Interviewer: The target is the coenzyme Q-binding protein COQ10 START domain-containing protein, with this sequence: MAQIYKLVQEQRISRPRDKVFTFFCDPRNLDKITPAWLHFRIVDAPESVYRGCLLHYHLRIRGLPITWVSQIVEWDPPNRFVDVQVIGPYKLFHHIHEFLSIETGTLIRDLVYYALPLGWLGRLAHTLFVRRDLQKIFAYRYQKLEELLETR

The starting design is an 89-residue minibinder: MSISFDDFLNETYESFKKGELEALKELGDEALEYLYSKGLDNDQLFFLIILDQLDKESFKIFKKEAKNNEEGQEEFKSIAEEVKKKLSQ

This is the structural model for those sequences.
Amino acid sequence: MAQIYKLVQEQRISRPRDKVFTFFCDPRNLDKITPAWLHFRIVDAPESVYRGCLLHYHLRIRGLPITWVSQIVEWDPPNRFVDVQVIGPYKLFHHIHEFLSIETGTLIRDLVYYALPLGWLGRLAHTLFVRRDLQKIFAYRYQKLEELLETR
Amino acid sequence: MSISFDDFLNETYESFKKGELEALKELGDEALEYLYSKGLDNDQLFFLIILDQLDKESFKIFKKEAKNNEEGQEEFKSIAEEVKKKLSQ
Repeated sequence: MAQIYKLVQEQRISRPRDKVFTFFCDPRNLDKITPAWLHFRIVDAPESVYRGCLLHYHLRIRGLPITWVSQIVEWDPPNRFVDVQVIGPYKLFHHIHEFLSIETGTLIRDLVYYALPLGWLGRLAHTLFVRRDLQKIFAYRYQKLEELLETR
Repeated sequence: MSISFDDFLNETYESFKKGELEALKELGDEALEYLYSKGLDNDQLFFLIILDQLDKESFKIFKKEAKNNEEGQEEFKSIAEEVKKKLSQ
């Protein structure tokens, strides 16, 4: 049975929830919150996100190209959405996005459940670099969302 | 003739780094189509990602962890041989 890992990040943005959620309606905005070292490129995506749509990306890690296809399996504006990996390097990648109205603006909650292929080798890879790389990706996302959403 | 797992691991790591992984990087955007044409499954593609991500320091840790794990050693041998065979055809 594959081990399932969990990453949680919360972020407060001093903007109304509708405005915060609108950022995620345009899939091109994902590029703006993804670190440069991933060489992220959108290959195919709809003009605007909707339930069931597919998002196709290319990534590169030290020159090794990676194909990633996500599907939006829940889309409940302005409250939440969920995307899952359908093609990519993980055995499972399930990303829940929640947007809660709070007195000072919006609380963004990211909850990621993920699993790696290859039993012991996958667990060792998680320990050696995968967990840290995901933490770096979400730290960059945190910084960029603050920059992009807290300014006008 | 049997070789130690440590020797197998070193030879395999260097072989992939200087051979198959270098060739894939030279192919650039065509590397995915090439890997697809060789029939690699998701586990095998992830194995390549692991080897590509390991630097000298993390590889030393990898070797240390593998020494005391016979099941992990067999897992590594099996996947490495399968990938090598597919990419050498």

How does it sit on the target?

Designer: Every structure and outcome here is computed, not measured. The binder's third helix lays Phe46, Ile49 and Ile50 across a hydrophobic surface that includes target Ile66, Leu116, Leu121 and Ala125. Its first two helices meet the target strand from Leu64 to Thr67, and its last two meet the target helix bearing Trp120 and Leu124.

Interviewer: With that design as the incumbent, what does Phe46Leu do in the opening round?

Designer: The calculation strongly disfavors it. Binder Phe46 rests against target Leu116, Pro117, Leu118 and Ala125, spanning a loop and the following helix. Leucine keeps only Pro117 and Leu118, which suggests that it is too small to bridge the site.

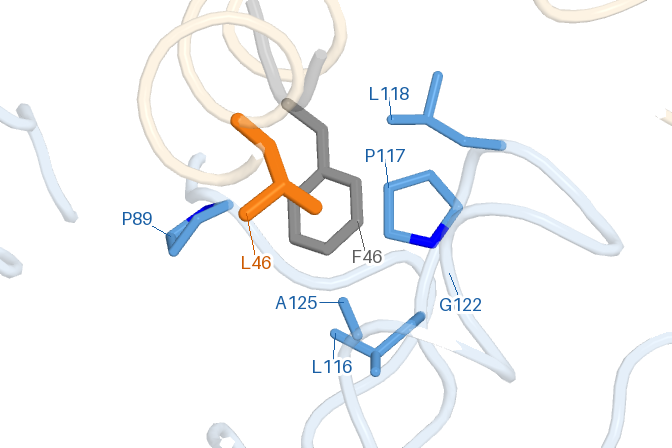
Phe46Leu near target Leu116, Pro117, Leu118 and Ala125, with the old side chain gray, the new one orange and target residues blue. Here and below, any dashes link polar atoms that lie close in one sampled model; the description keeps to bonds found in a majority of the models.

Interviewer: What about Asp52Glu/Leu54Arg?

Designer: That pair is heavily disfavored. Binder Asp52, in the third helix, lies against target Leu64, while Leu54, in the next loop, grazes target Leu128 and Phe129. The variant cannot be placed reliably. A charge beside those hydrophobic residues may be unwelcome, but neither substitution can be blamed alone.

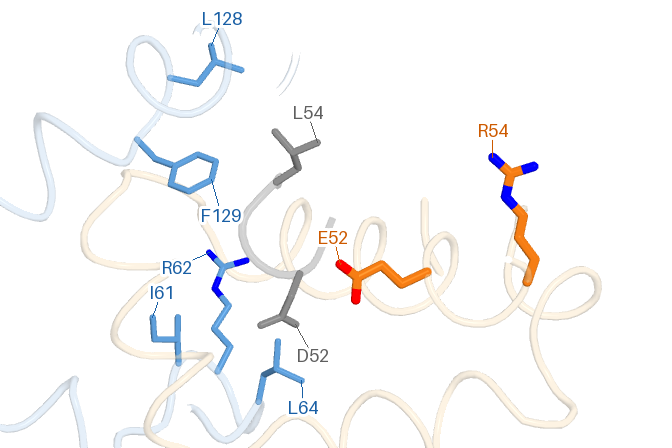
Asp52Glu/Leu54Arg overlaid on the incumbent's pose, near target Leu64, Leu128 and Phe129.

Interviewer: How does Asp55Ser/Ala66Gln fare?

Designer: It is disfavored by a wide margin. The binder's loop residue Asp55 only brushes target Arg62, and Ala66, in its fourth helix, sits against target Trp120. Glutamine might crowd that ring, though with no dependable pose and a second substitution present, this is a guess.

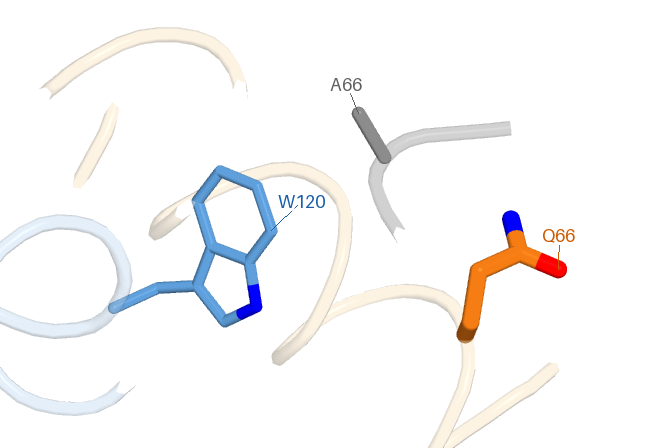
Ala66Gln overlaid on the incumbent's pose, beside target Trp120.

Interviewer: And Phe62Glu?

Designer: The calculation sharply disfavors it. From the binder's fourth helix, Phe62 covers target Leu121, Leu124 and Leu128. No trustworthy arrangement emerges with glutamate, probably because leucines offer a carboxylate nothing in exchange for the water it must shed.

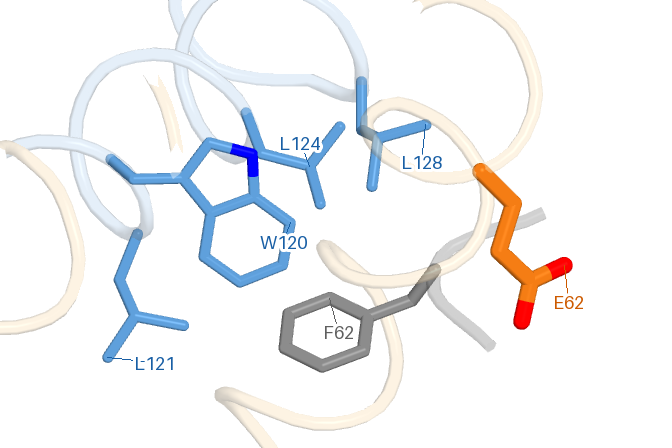
Phe62Glu superimposed on the incumbent's pose, near target Leu121, Leu124 and Leu128.

Interviewer: What comes of Ala31Tyr/Ala66Glu?

Designer: It is strongly disfavored. Binder Ala31, in the second helix, touches target Pro65, and Ala66 touches target Trp120. Both replacements are bulkier and may not fit, but the variant's placement is too uncertain to show which matters.

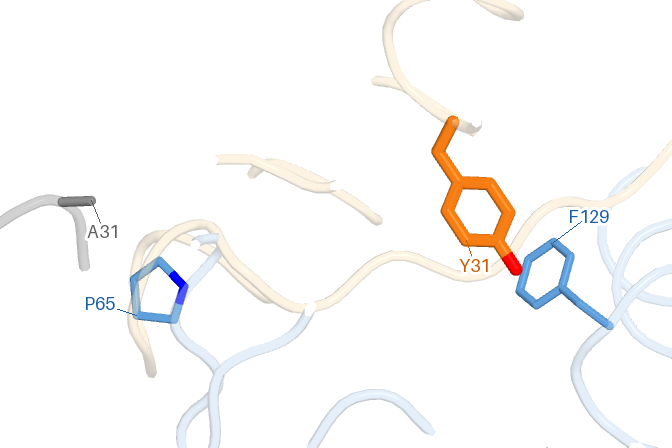
Ala31Tyr overlaid on the incumbent's pose, with target Pro65 and Phe129.

Interviewer: How is Phe46Pro received?

Designer: It is heavily disfavored. Proline gives up the ring's contacts and merely skims target Ile66, and the binder shifts on the target. Lacking a backbone NH, proline may also distort the third helix.

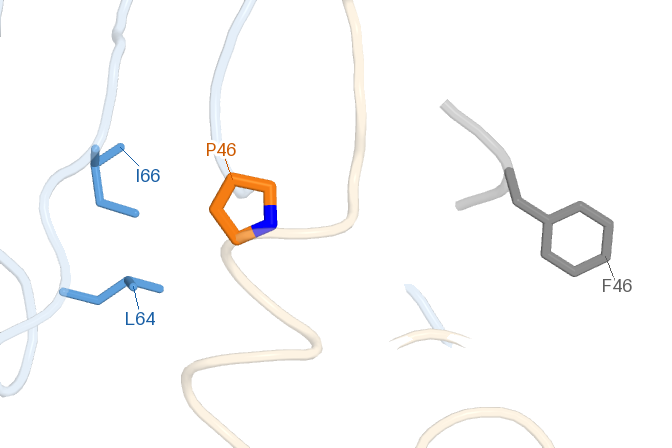
Phe46Pro near target Leu64 and Ile66, with the earlier binder superimposed on the new pose.

Interviewer: What happens with Asn42Gln?

Designer: The calculation favors it, and it becomes the incumbent. Binder Asn42, in the third helix, hardly reaches target Gly88, Pro89, Tyr90 and Pro117. Glutamine hydrogen-bonds to the backbone of Gly88 and Tyr90 and rests on Pro117, so its extra methylene seems to bring the amide within range. Next door, binder Asp43 gains a hydrogen bond to the backbone of target Leu118.

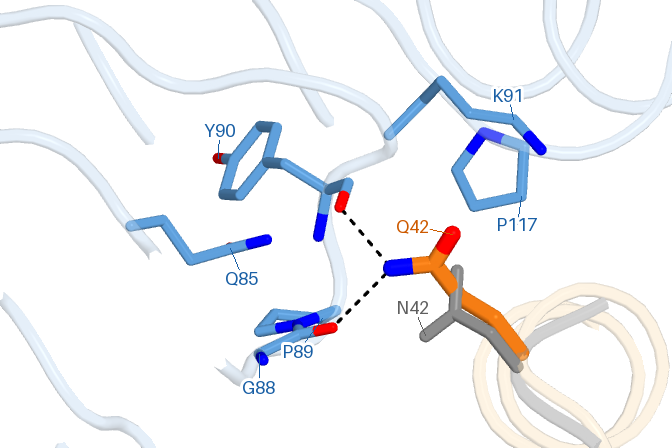
Asn42Gln beside target Gly88, Pro89, Tyr90 and Pro117.

Interviewer: Building on Gln42, what does Asp43Ile/Glu75Ile do?

Designer: It is disfavored by a large margin. Glu75, in the binder's fifth helix, hydrogen-bonds to the backbone of target Gly119, Trp120 and Leu121. They begin a helix, where exposed NH groups suit a carboxylate. Both isoleucines touch target Leu118, but the backbone bonds from both acids vanish, and binder Gln42 moves to target Thr67. Those losses plausibly explain the result, though I cannot divide the cost between the substitutions.

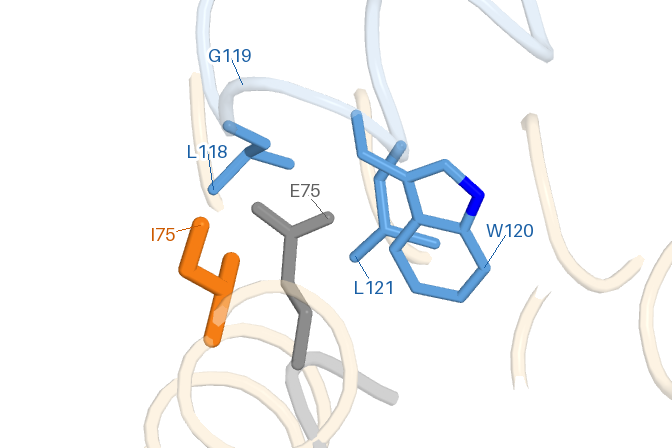
Glu75Ile beside target Leu118, Gly119, Trp120 and Leu121.

Interviewer: And the round with Leu32Glu/Asp55His?

Designer: The calculation strongly disfavors that pair. Leu32, in the binder's second helix, lies on target strand residues His58, Pro65 and Thr67, whereas binder Asp55 is peripheral. The variant has no reliable pose. Burying a charge against the strands could be responsible, but the histidine may contribute.

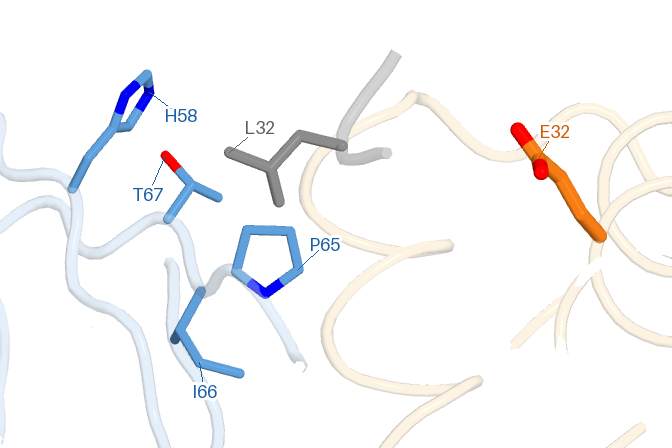
Leu32Glu overlaid on the incumbent's pose, near target His58, Pro65 and Thr67.

Interviewer: What about Leu32Ile/Gln53Ala?

Designer: This pair is favored, and both join Gln42 in the incumbent. Binder Ile32 keeps leucine's partners and adds target Ile66. In the third helix, Ala53 still touches target Arg62 and Phe129, but gives up glutamine's contact with target Ile61 and its hydrogen bond to target Asp133. Elsewhere, binder Lys25 gains a hydrogen bond to the backbone of Arg62, while binder Asp29 loses a salt bridge to target Arg60. A closer fit along the strands may outweigh the losses, but the credit belongs to the pair.

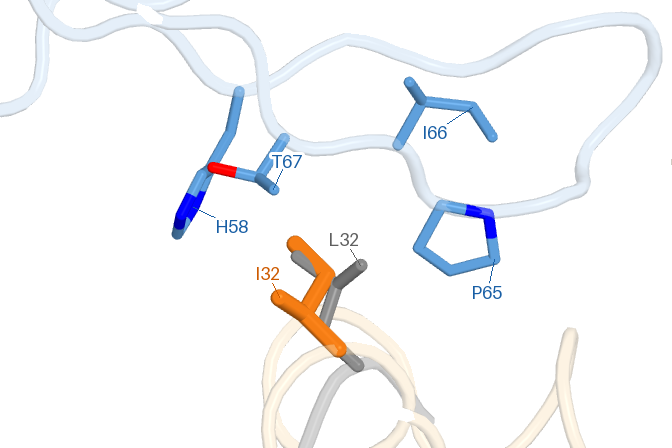
Leu32Ile beside target His58, Pro65, Ile66 and Thr67.

Interviewer: How does Ile79Val compare with that design?

Designer: It comes out about level, so the incumbent stays. Ile79, in the binder's fifth helix, leans on target Leu118, while the shorter valine only grazes Leu118 and Leu121. That contact appears to count for little.

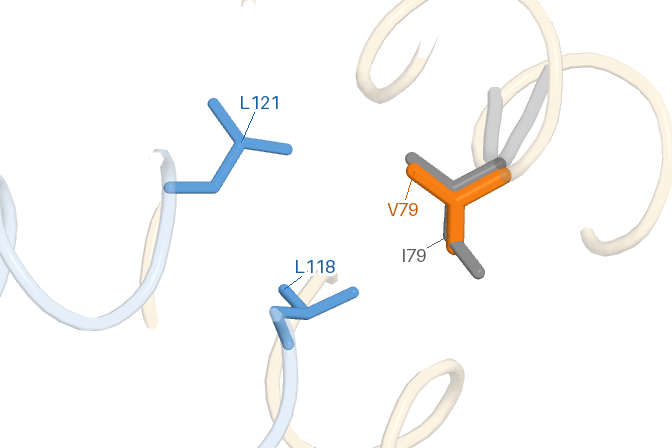
Ile79Val near target Leu118 and Leu121.

Interviewer: And Leu40Ile?

Designer: The calculation is essentially indifferent, and it is not kept. Neither side chain in this binder loop makes lasting contact with the target, and the small contact changes elsewhere bring no evident benefit.

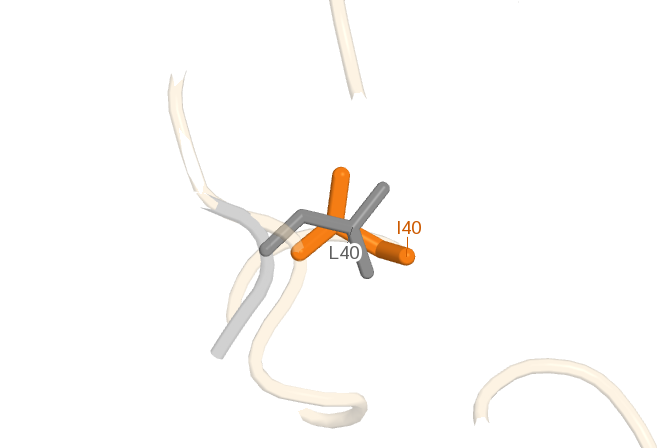
Leu40Ile, with no target residue close enough to draw.

Interviewer: What does Glu82Lys do?

Designer: It is neither favored nor disfavored, so Glu82 remains. The charge reverses, but this position in the binder's fifth helix has no steady partner on the target either way, which is probably why it is tolerated.

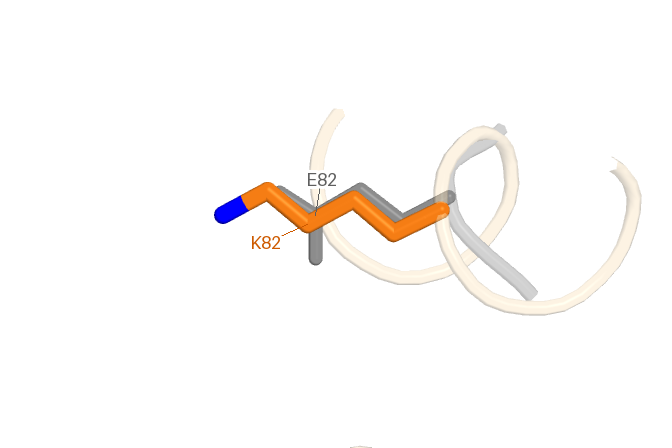
Glu82Lys, with no target residue in drawing range.

Interviewer: How does Phe46Ile fare?

Designer: It is sharply disfavored. Isoleucine touches target Pro89, Pro117 and Leu118 but loses Leu116 and Ala125, the same partners leucine loses. The bond from binder Lys25 to target Arg62 also disappears. Hydrophobicity without the ring's reach seems insufficient.

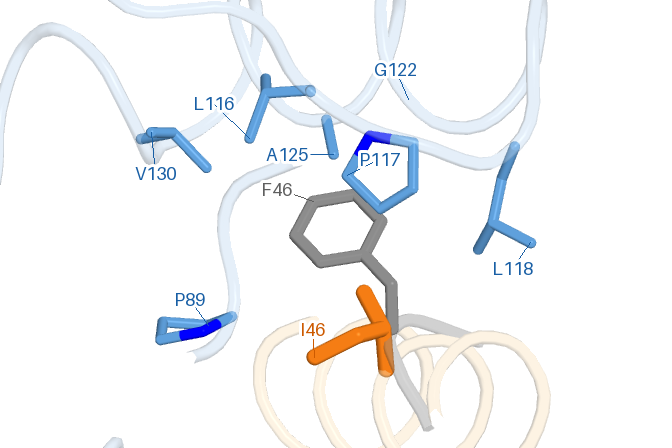
Phe46Ile among target Pro89, Leu116, Pro117, Leu118 and Ala125.

Interviewer: And Phe46Val?

Designer: The calculation heavily disfavors it too. Valine reaches only target Pro89 and Pro117, and binder Asp43 loses its bond to the target backbone. Once again target Leu116 and Ala125 go untouched from this position, supporting the idea that the site needs a large side chain.

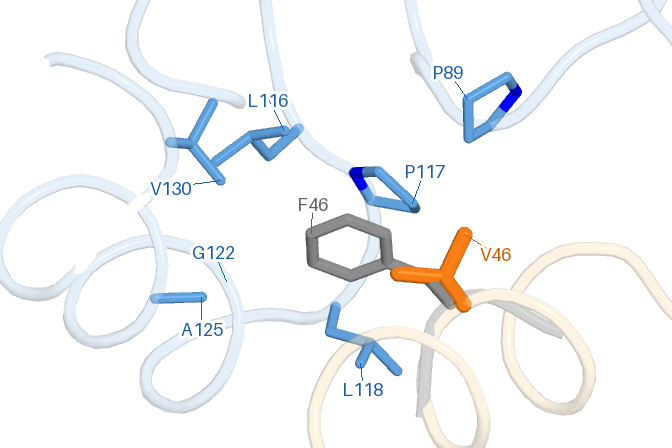
Phe46Val among target Pro89, Leu116, Pro117 and Ala125.

Interviewer: What is the result for Asp43Thr/Ile50Trp?

Designer: It is disfavored, though less severely. Binder Trp50 retains isoleucine's contacts with target Leu121, Ala125 and Phe129, and adds a hydrogen bond to the backbone of Leu121. Binder Thr43 touches target Pro117 and Leu118 but lacks aspartate's backbone bond. The cost could come from that loss, from tryptophan's bulk, or from both.

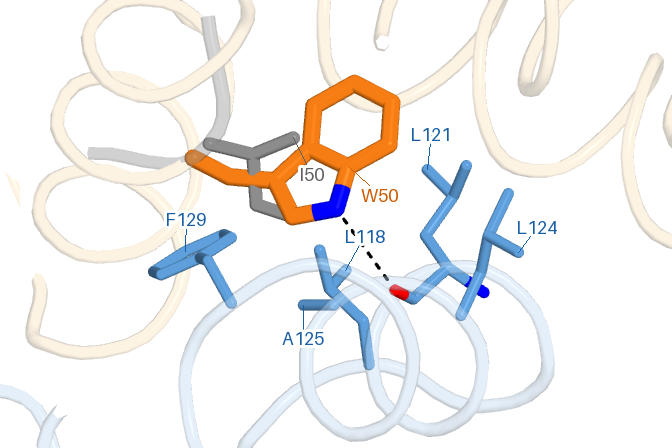
Ile50Trp beside target Leu121, Ala125 and Phe129.

Interviewer: And for Asp43Val/Ile50Met?

Designer: The calculation disfavors this pair as well. Binder Val43 touches target Pro117 and Leu118, but its side chain cannot hydrogen-bond. Binder Met50 keeps target Ala125 while losing Leu121 and Phe129. The missing Asp43 bond is a recurring suspect, although the thinner packing could also explain it.

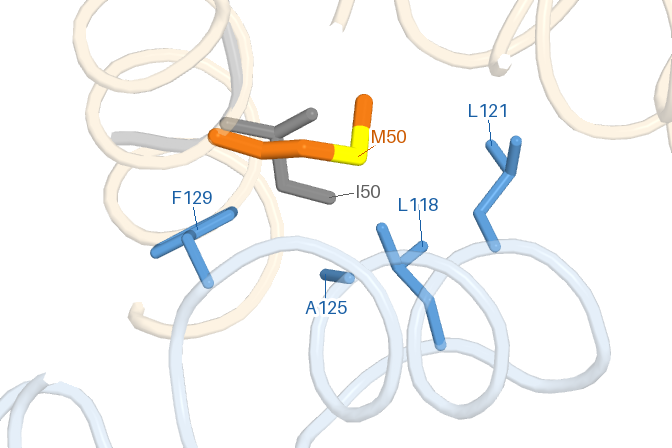
Ile50Met near target Leu121, Ala125 and Phe129.

Interviewer: Which design stands best overall?

Designer: The one carrying Leu32Ile/Asn42Gln/Gln53Ala. It is strongly favored over the start, and its interface is predicted with confidence. Its sequence is: MSISFDDFLNETYESFKKGELEALKELGDEAIEYLYSKGLDQDQLFFLIILDALDKESFKIFKKEAKNNEEGQEEFKSIAEEVKKKLSQ

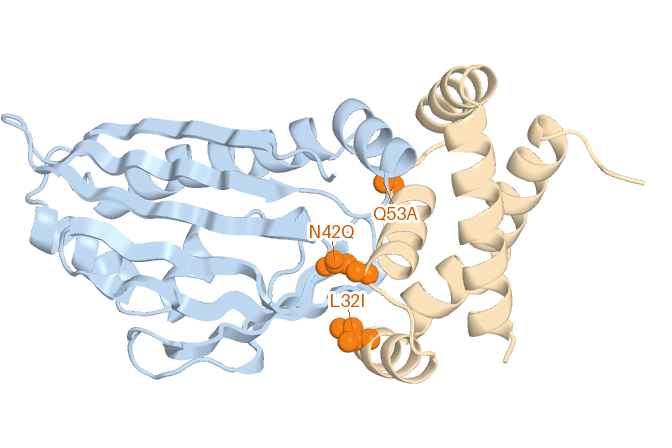
The final complex, with the target pale blue, the binder pale orange and the side chains of Leu32Ile/Asn42Gln/Gln53Ala as orange spheres.

Interviewer: So what does this target want from a binder?

Designer: The predictions favor a hydrophobic center with polar side chains reaching the target's backbone beside it. The clearest evidence comes from single substitutions in the binder. It supports aromatic Phe46 spanning target Leu116 and Ala125, Phe62 covering the leucines of the target helix, and Gln42 reaching the backbone of target Gly88 and Tyr90.

Paired substitutions give less certain guidance. They point to keeping binder Asp43 and Glu75 as hydrogen-bond acceptors for the target backbone from Leu118 to Leu121, Ile50 against the target helix, and small alanines at binder positions 31 and 66. Binder Ile32 on the target strands is favored together with Ala53.

For predicted binding, avoid shrinking Phe46, placing charges on the hydrophobic surface, or trading backbone hydrogen bonds for nonpolar contact. The substitutions tried at binder positions 40, 79 and 82 make little difference.